# A nanobody against an iron transporter from Fastidiosibacteraceae

The surface this nanobody covers on its target, an iron transporter from Fastidiosibacteraceae, consists of a short helix, the loops on either side of it and parts of the neighbouring strands. The target chain may be just one domain of the full protein.

Target sequence: MNIKTKQNYKILGFNDNCPRNYMQKLLSLGFIPGETFYIAKKALFGNPYHISIKNFSVSLRKSEILYMQVQAL

Starting nanobody: QVQLVESGGGVVQPGRSLRLSCAASGFTFSLSVMGWYRQAPGKQRELVARIYPLGGRTTYADSVKGRFTISRDNSKNTMYLQMNSLKPEDTAVYYCAALVFYGHPKFDQHWGQGTQVTVSS

Backbone model:
């Protein structure tokens, strides 16, 4: 799965291998199926990714993003 | 069993204030995304305010920004909506909502029964 910056994504769900504590964290940050987030940029070495969701700025590692099932918009 | 019980609704004159409370039980309140929604007669239910468990982050519908304040008290498992400068357009049934995590893959949005807020002259 190739994650692009300057891209909106819709959350479809979570992968089966998503740890329970990561799923809870993502939900608590607002990453809820049906919602949209925007990946603005990534750091020099590829992590973290800087994300906008519901007017919040959130930093996630690539591995955390890849636990979500997403659709490029 | 998840329970959400709203209180504090009533009939008030324009320009007055009300404070709604939502008493919650049956889930880990401190880790849950909570919100207030409202539904006026003949309209779809709309988000009024949402409060996230991390960082005290909140969001508001444009129609209520600056007038309404959502808050939570994790020690009392209670969420609040302070509604100032009420307008007739704020008349609606107000619902408490909680996003409850049961463990991967299970989570769900739960609703209270609602409390009526009526703003009239």
């Amino acid at each position: 799965m190739n994650i692009k910056t300057k891209q909106n994504y819709k959350i479809l769900g979570f992968n089966d291998n998503c740890p329970r504590n990561y799923m809870q964290k993502l939900l608590s940050l607002g990453f809820i199926p049906g919602e949209t987030f925007y990946i603005a940029k990534k750091a020099l070495f590829g992590n973290p990714y800087h994300i906008s969701i519901k007017n919040f700025s959130v930093s996630l590692r690539k591995s955390e993003i890849l636990y979500m099932q997403v659709q490029a918009l | 069993q998840v329970q959400l019980v709203e209180s504090g609704g009533g009939v008030v004159q324009p320009g007055r204030s009300l404070r709604l409370s939502c008493a919650a039980s049956g889930f880990t309140f401190s880790l849950s995304v909570m919100g207030w929604y409202r539904q006026a007669p003949g309209k779809q239910r709309e988000l009024v305010a949402r409060i996230y468990p991390l960082g005290g982050r909140t969001t508001y519908a444009d129609s209520v920004k600056g007038r309404f304040t959502i808050s939570r008290d994790n020690s009392k498992n209670t969420m609040y909506l302070q509604m100032n400068s009420l307008k007739p357009e704020d008349t609606a049934v107000y619902y408490c909502a909680a996003l409850v995590f049961y463990g991967h893959p299970k989570f769900d949005q739960h609703w209270g029964q609602g409390t009526q807020v009526t703003v009239s002259s």

Numbering runs sequentially along each chain and follows no antibody scheme. Every structure and binding verdict here comes from prediction, not measurement.

The target helix presents Arg20, Met23, Gln24, Leu27, Ser28 and Leu29. In the starting model, the binder's CDR3 covers the early turns and the preceding loop, while CDR1 and CDR2 gather around Ser28. CDR2 also reaches target Phe56, and binder Arg50 forms a salt bridge with target Glu35. Each design makes one mutation in the incumbent, the best binder so far, and is compared with it.

## CDR2 at the end of the helix

Mutating binder Arg57 to Thr appears to impair predicted binding severely. The arginine lies against target Phe56 and hydrogen-bonds to the backbone of target Ser57, whereas the threonine design cannot be docked with confidence. Arginine offers a long stem for an aromatic ring to rest on and hydrogen-bond donors at its tip, and threonine probably lacks the reach for either job. Arg57 stays.

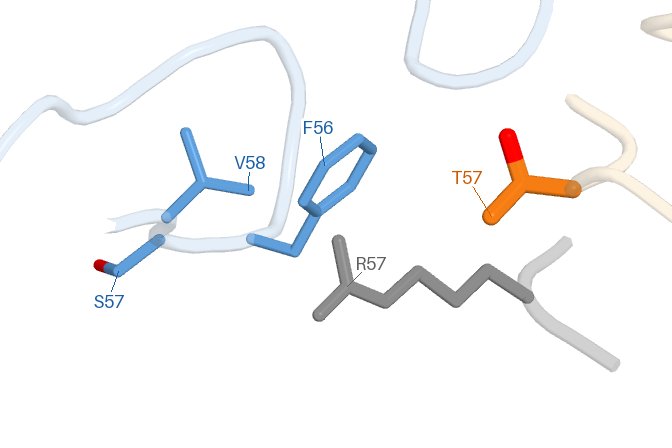
Binder Arg57 to Thr, with the old side chain in gray, the new one in orange and target Phe56, Ser57 and Val58 in blue. The close-ups each come from a single predicted structure, whose polar contacts are dashed; the discussion ignores those that don't recur across predictions.

Modelled binding strength for the Gly55 to Leu design seems higher than for the incumbent. Glycine has no consistent partner, but leucine rests on target Ser28, plausibly adding buried surface at the end of the helix. Its neighbours adjust too. Binder Arg50 gains target Ile32, binder Tyr52 gains Ser28, and binder Leu54 trades target Leu29 for Gln24, while binder Leu31 and Val33 let go of Ser28. Leu55 is carried forward.

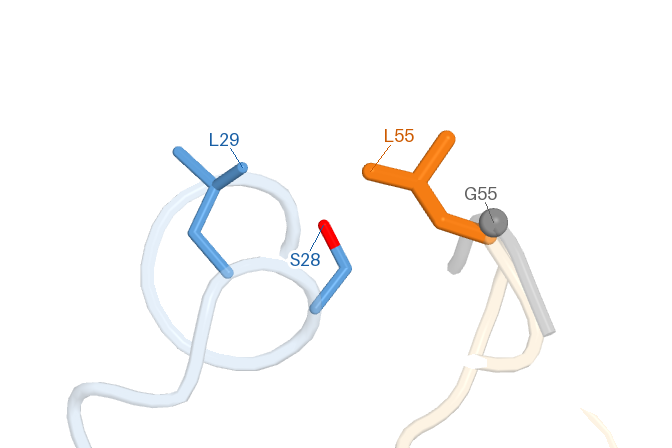
Binder Gly55 to Leu beside target Ser28 and Leu29, with the old binder laid onto the new pose.

## CDR3 and CDR2 along the helix and its flanks

The His104 to Tyr design is weighed against the incumbent, and its predicted binding is judged far worse. This CDR3 histidine hydrogen-bonds to the backbone of target Asn15 and Cys18 and sits against Asp16, Cys18 and Met23. With tyrosine, no reliable pose emerges. A compact imidazole may fit against this loop in a way the longer phenol cannot, and the mutation is dropped.

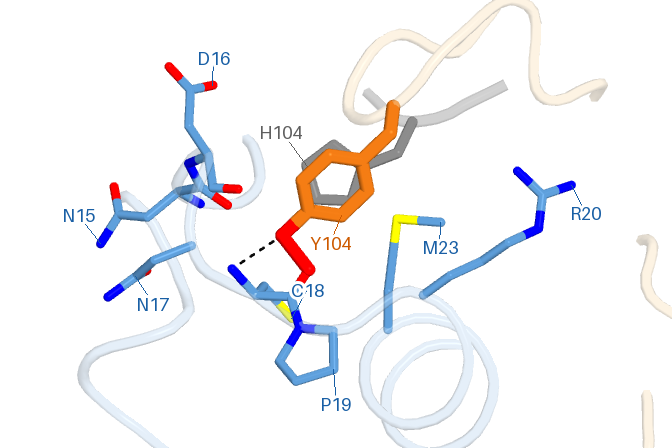
Binder His104 to Tyr, with the target stretch from Asn15 to Arg20 and Met23.

Binder Tyr52 to Phe is predicted to be strongly unfavorable for binding. The tyrosine touches target Ser28, Gly30 and Phe56, and without its hydroxyl the nanobody's placement becomes uncertain. That suggests the hydroxyl matters, although the incumbent shows no hydrogen bond from it to the target, so the contacts leave the loss unexplained.

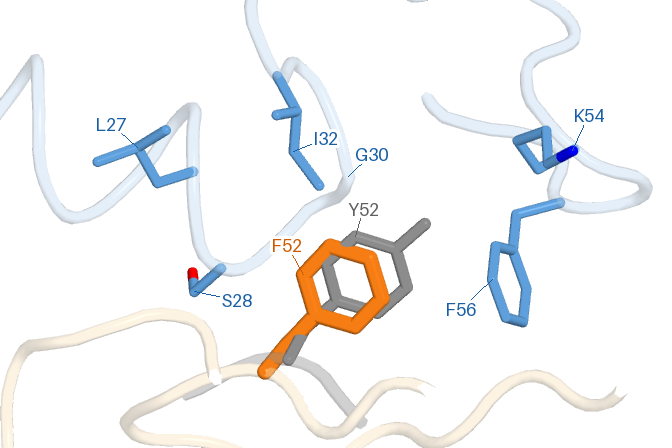
Binder Tyr52 to Phe among target Leu27, Ser28, Gly30, Ile32, Lys54 and Phe56.

Changing the same Tyr52 to Asn appears to weaken computed binding sharply. The ring that spans target Ser28, Gly30 and Phe56 gives way to a short amide, and there is no trustworthy complex from which to read new contacts. Polarity alone seems insufficient here, and the incumbent stands.

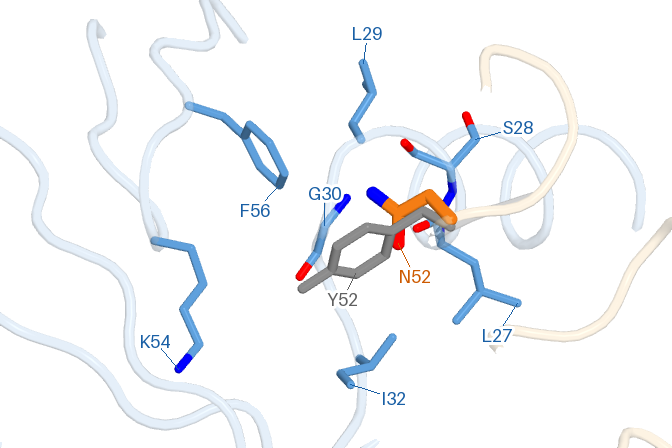
Binder Tyr52 to Asn, laid onto the earlier design's pose, near target residues including Ser28, Gly30 and Phe56.

Predicted binding for the Leu54 to Phe design seems weaker than for the incumbent. Leucine touches both Gln24 and Ser28, a turn apart on the target helix. Phenylalanine keeps only Ser28, and binder Leu31 loses its contact with Gln24 as well. A branched aliphatic chain probably follows this surface better than a flat ring, and Leu54 is retained.

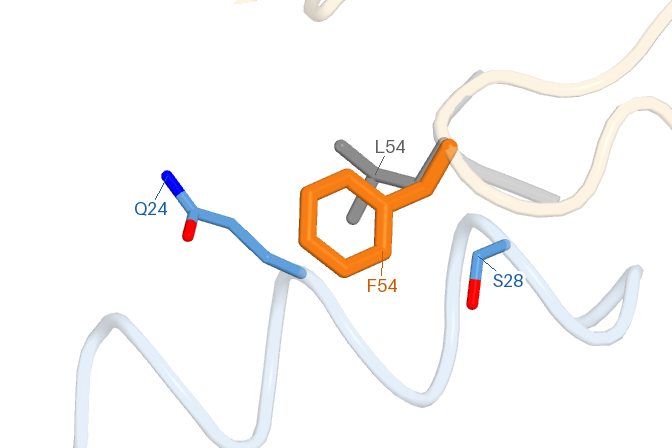
Binder Leu54 to Phe next to target Gln24 and Ser28.

Set against the incumbent, the Arg57 to Ile design is judged much poorer in predicted binding. In this incumbent the arginine leans on target Phe56, while the isoleucine design finds no dependable placement. Isoleucine is hydrophobic enough to suit a phenyl ring, so the missing ingredient is likely arginine's length, flexibility or charged tip. The mutation is set aside.

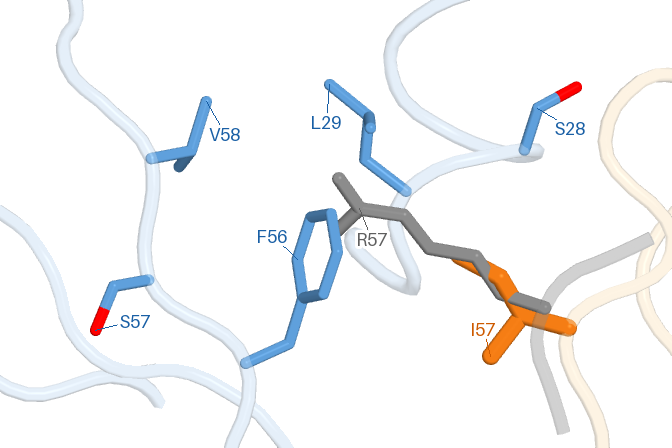
Binder Arg57 to Ile with target Ser28, Leu29, Phe56, Ser57 and Val58.

Binder Phe101 to Tyr is highly unfavorable for modelled binding. The phenylalanine lies on target Arg20 and Met23, and adding a hydroxyl leaves the complex without a convincing pose. There may be too little room for a longer ring, or a cost to burying its polar end. The incumbent is unchanged.

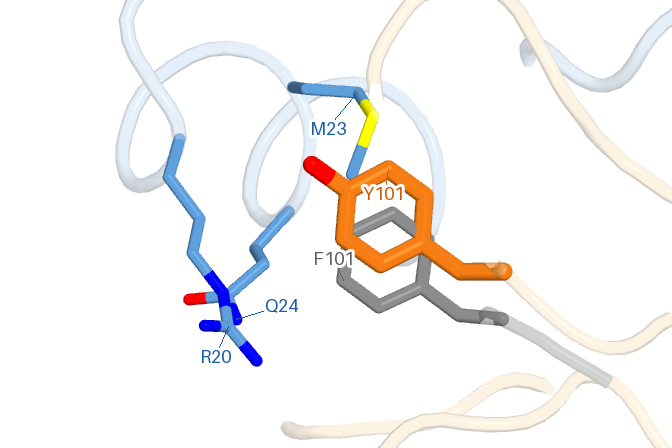
Binder Phe101 to Tyr facing target Arg20, Met23 and Gln24.

## The helix face around target Leu27 and Ser28

Mutating binder Tyr52 to Thr appears to improve predicted binding. Threonine gives up the ring's contacts with target Gly30 and Phe56, but stays against Ser28 and hydrogen-bonds to its backbone. Around it, binder Leu55 reaches target Leu29, binder Arg57 bonds to the Leu29 backbone, and binder Thr59 meets target Lys54. Binder Arg50 also escapes a close approach to the like charge of Lys54. In exchange, binder Pro53 leaves Ser28 and binder Thr58 loses a backbone hydrogen bond to target Asn55.

Carbonyls at the end of a helix often lack partners, and a short hydroxyl side chain may satisfy one while letting CDR2 resettle. Tyrosine and threonine share a hydroxyl that phenylalanine and asparagine lack, which fits the ranking without proving its cause. Thr52 joins Leu55 in the incumbent.

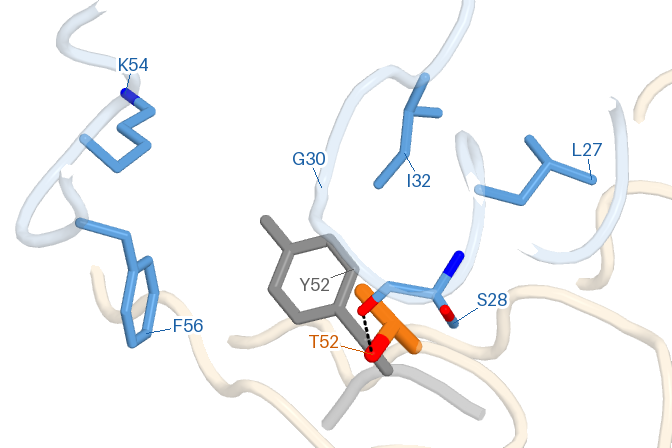
Binder Tyr52 to Thr among target Leu27, Ser28, Gly30, Ile32, Lys54 and Phe56.

Computed binding strength for the Val33 to Phe design seems far lower than for the incumbent. This CDR1 valine now nestles against target Leu27 and Ile32, and the phenylalanine design yields no credible arrangement. Both side chains are hydrophobic, so the likely problem is bulk in a space that valine already fills. Val33 stays.

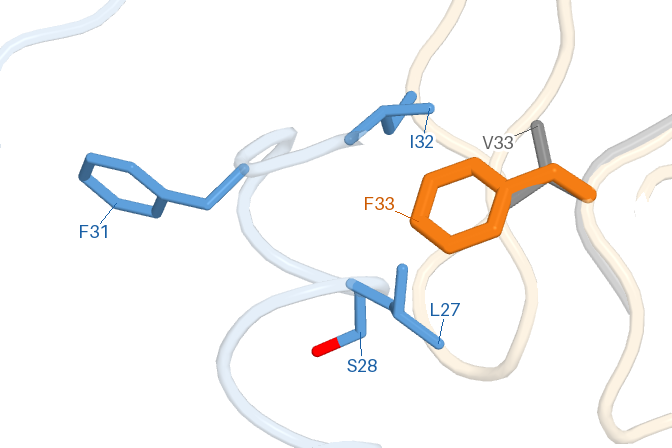
Binder Val33 to Phe, laid onto the earlier design's pose, with target Leu27, Ser28, Phe31 and Ile32.

The Phe101 to Gln design is compared with the incumbent, and its predicted binding is judged better. In that incumbent the phenylalanine contacts target Phe14, Met23 and Leu27, whereas glutamine only grazes Arg20 and Met23. Binder Phe107 takes over the vacated patch of Phe14, Met23 and Leu27 and leaves target Pro33, while binder His104 loses its packing against target Cys18.

The two binder rings may have been competing for one hydrophobic surface. A flexible glutamine could relieve that crowding, which tyrosine would not. Gln101 is carried forward with Thr52 and Leu55.

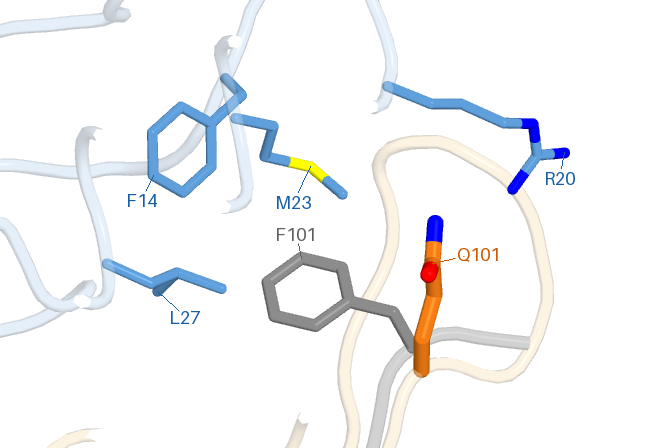
Binder Phe101 to Gln beside target Phe14, Arg20, Met23 and Leu27.

## The target backbone at either end of the helix

Binder Arg57 to Thr, made in this new background, is predicted to be very unfavorable for binding. Arginine here hydrogen-bonds to the backbone of target Leu29 and lies against Leu29 and Phe56. Threonine bonds to the Ser28 backbone instead, and binder Thr52 picks up target Leu27, but position 57 no longer touches Leu29 or Phe56. A substitute hydrogen bond apparently cannot replace the span from helix to strand, so Arg57 remains.

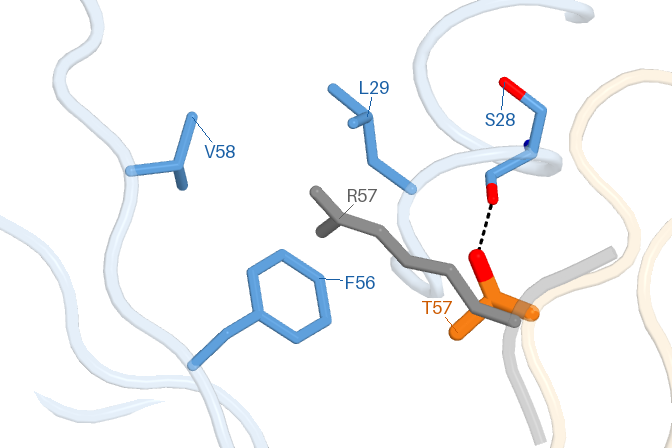
Binder Arg57 to Thr with target Ser28, Leu29, Phe56 and Val58.

Mutating binder His104 to Phe appears to impair modelled binding. Histidine hydrogen-bonds to the backbone of target Cys18 and rests on Arg20 and Met23. Phenylalanine touches all three but cannot form the bond, and binder Pro105 loses contact with target Asp16. The missing polar anchor plausibly contributes, and the incumbent is kept.

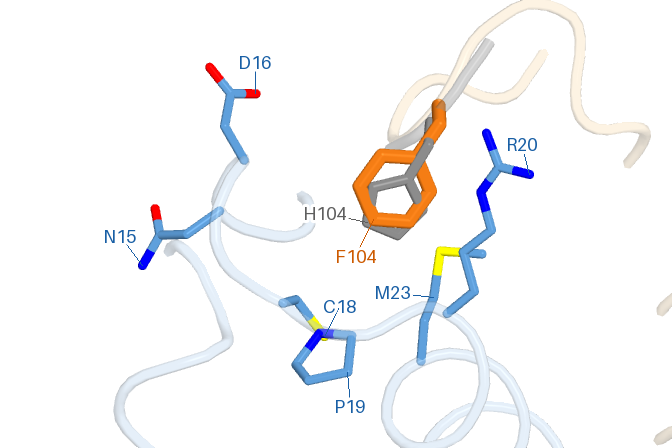
Binder His104 to Phe near target Asn15, Asp16, Cys18, Pro19, Arg20 and Met23.

Expected binding strength for the His104 to Tyr design, in this background, seems lower than for the incumbent. Tyrosine preserves histidine's bond to the target Cys18 backbone and its packing on Arg20 and Met23, and adds a bond to the Arg20 backbone and a contact with Pro19. Elsewhere, binder Leu54 loses target Gln24. The local contacts do not explain the decline, though a larger ring might shift how the whole nanobody sits. His104 stays.

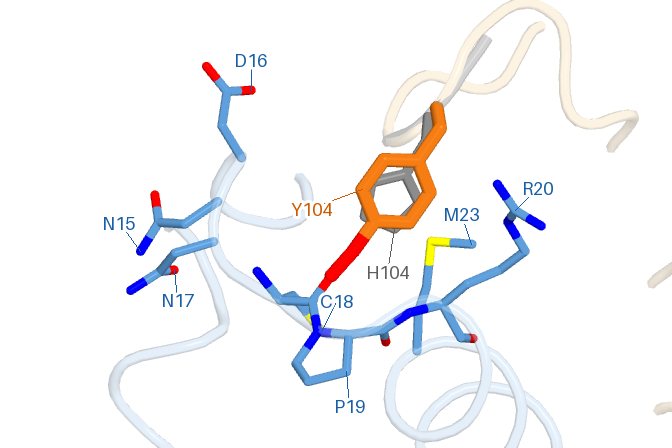
Binder His104 to Tyr alongside target Asn15 through Arg20 and Met23.

## The base of CDR3 and CDR1

Measured by prediction against the incumbent, the Gln109 to Trp design is judged about equivalent in binding. Glutamine makes no persistent contact with the target, and even the large indole only brushes target Ile32. The position seems too far out for added bulk to bury much surface, and the mutation is not adopted.

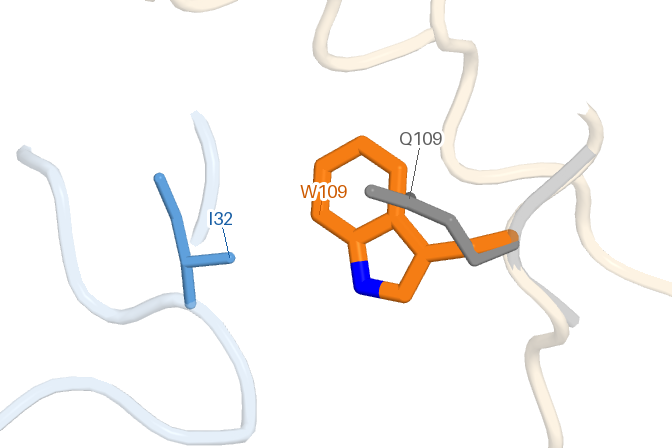
Binder Gln109 to Trp with target Ile32.

Binder Leu31 to Asp is roughly neutral for predicted binding. Leucine lies against target Gln24, and aspartate keeps that contact while adding a backbone hydrogen bond to the same residue. The new bond may offset the lost hydrophobic surface, or the site may simply be tolerant. The incumbent keeps Leu31.

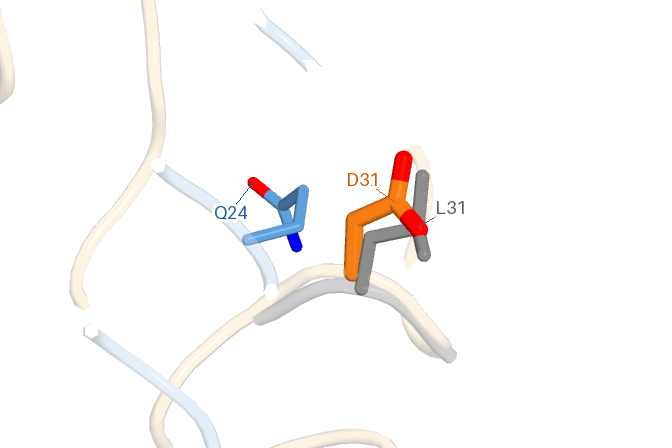
Binder Leu31 to Asp beside target Gln24.

## The interface as a whole

The best design overall carries Tyr52 to Thr, Gly55 to Leu and Phe101 to Gln. Its predicted binding is far better than that of the starting nanobody, and its interface is modelled with confidence.

Final nanobody: QVQLVESGGGVVQPGRSLRLSCAASGFTFSLSVMGWYRQAPGKQRELVARITPLLGRTTYADSVKGRFTISRDNSKNTMYLQMNSLKPEDTAVYYCAALVQYGHPKFDQHWGQGTQVTVSS

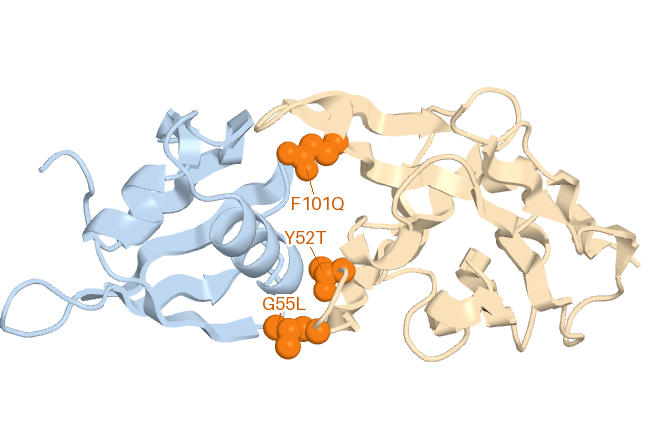
The whole final complex, with the target in pale blue, the binder in pale orange and the mutated side chains Thr52, Leu55 and Gln101 as orange spheres.

The predictions favor a binder that hydrogen-bonds to the target backbone at both ends of the helix. At one end, a compact polar ring, binder His104, meets target Cys18. At the other, the short hydroxyl side chain of binder Thr52 sits at target Ser28, and the long binder Arg57 spans target Leu29 and Phe56. The salt bridge from binder Arg50 to target Glu35 is also present, though no mutation tests it.

Between those anchors, the models favor well-fitted hydrophobic packing. Binder Val33 sits on target Leu27 and Ile32, binder Leu54 and Leu55 follow the helix, and binder Phe107 covers target Phe14, Met23 and Leu27, with a flexible polar neighbour at binder position 101. Binder positions 31 and 109 seem indifferent to the one substitution tried at each.

On the binder, the predictions argue against shortening Arg57, putting phenylalanine or asparagine at 52, enlarging the ring at 104, and placing aromatic bulk at 33, 54 or 101.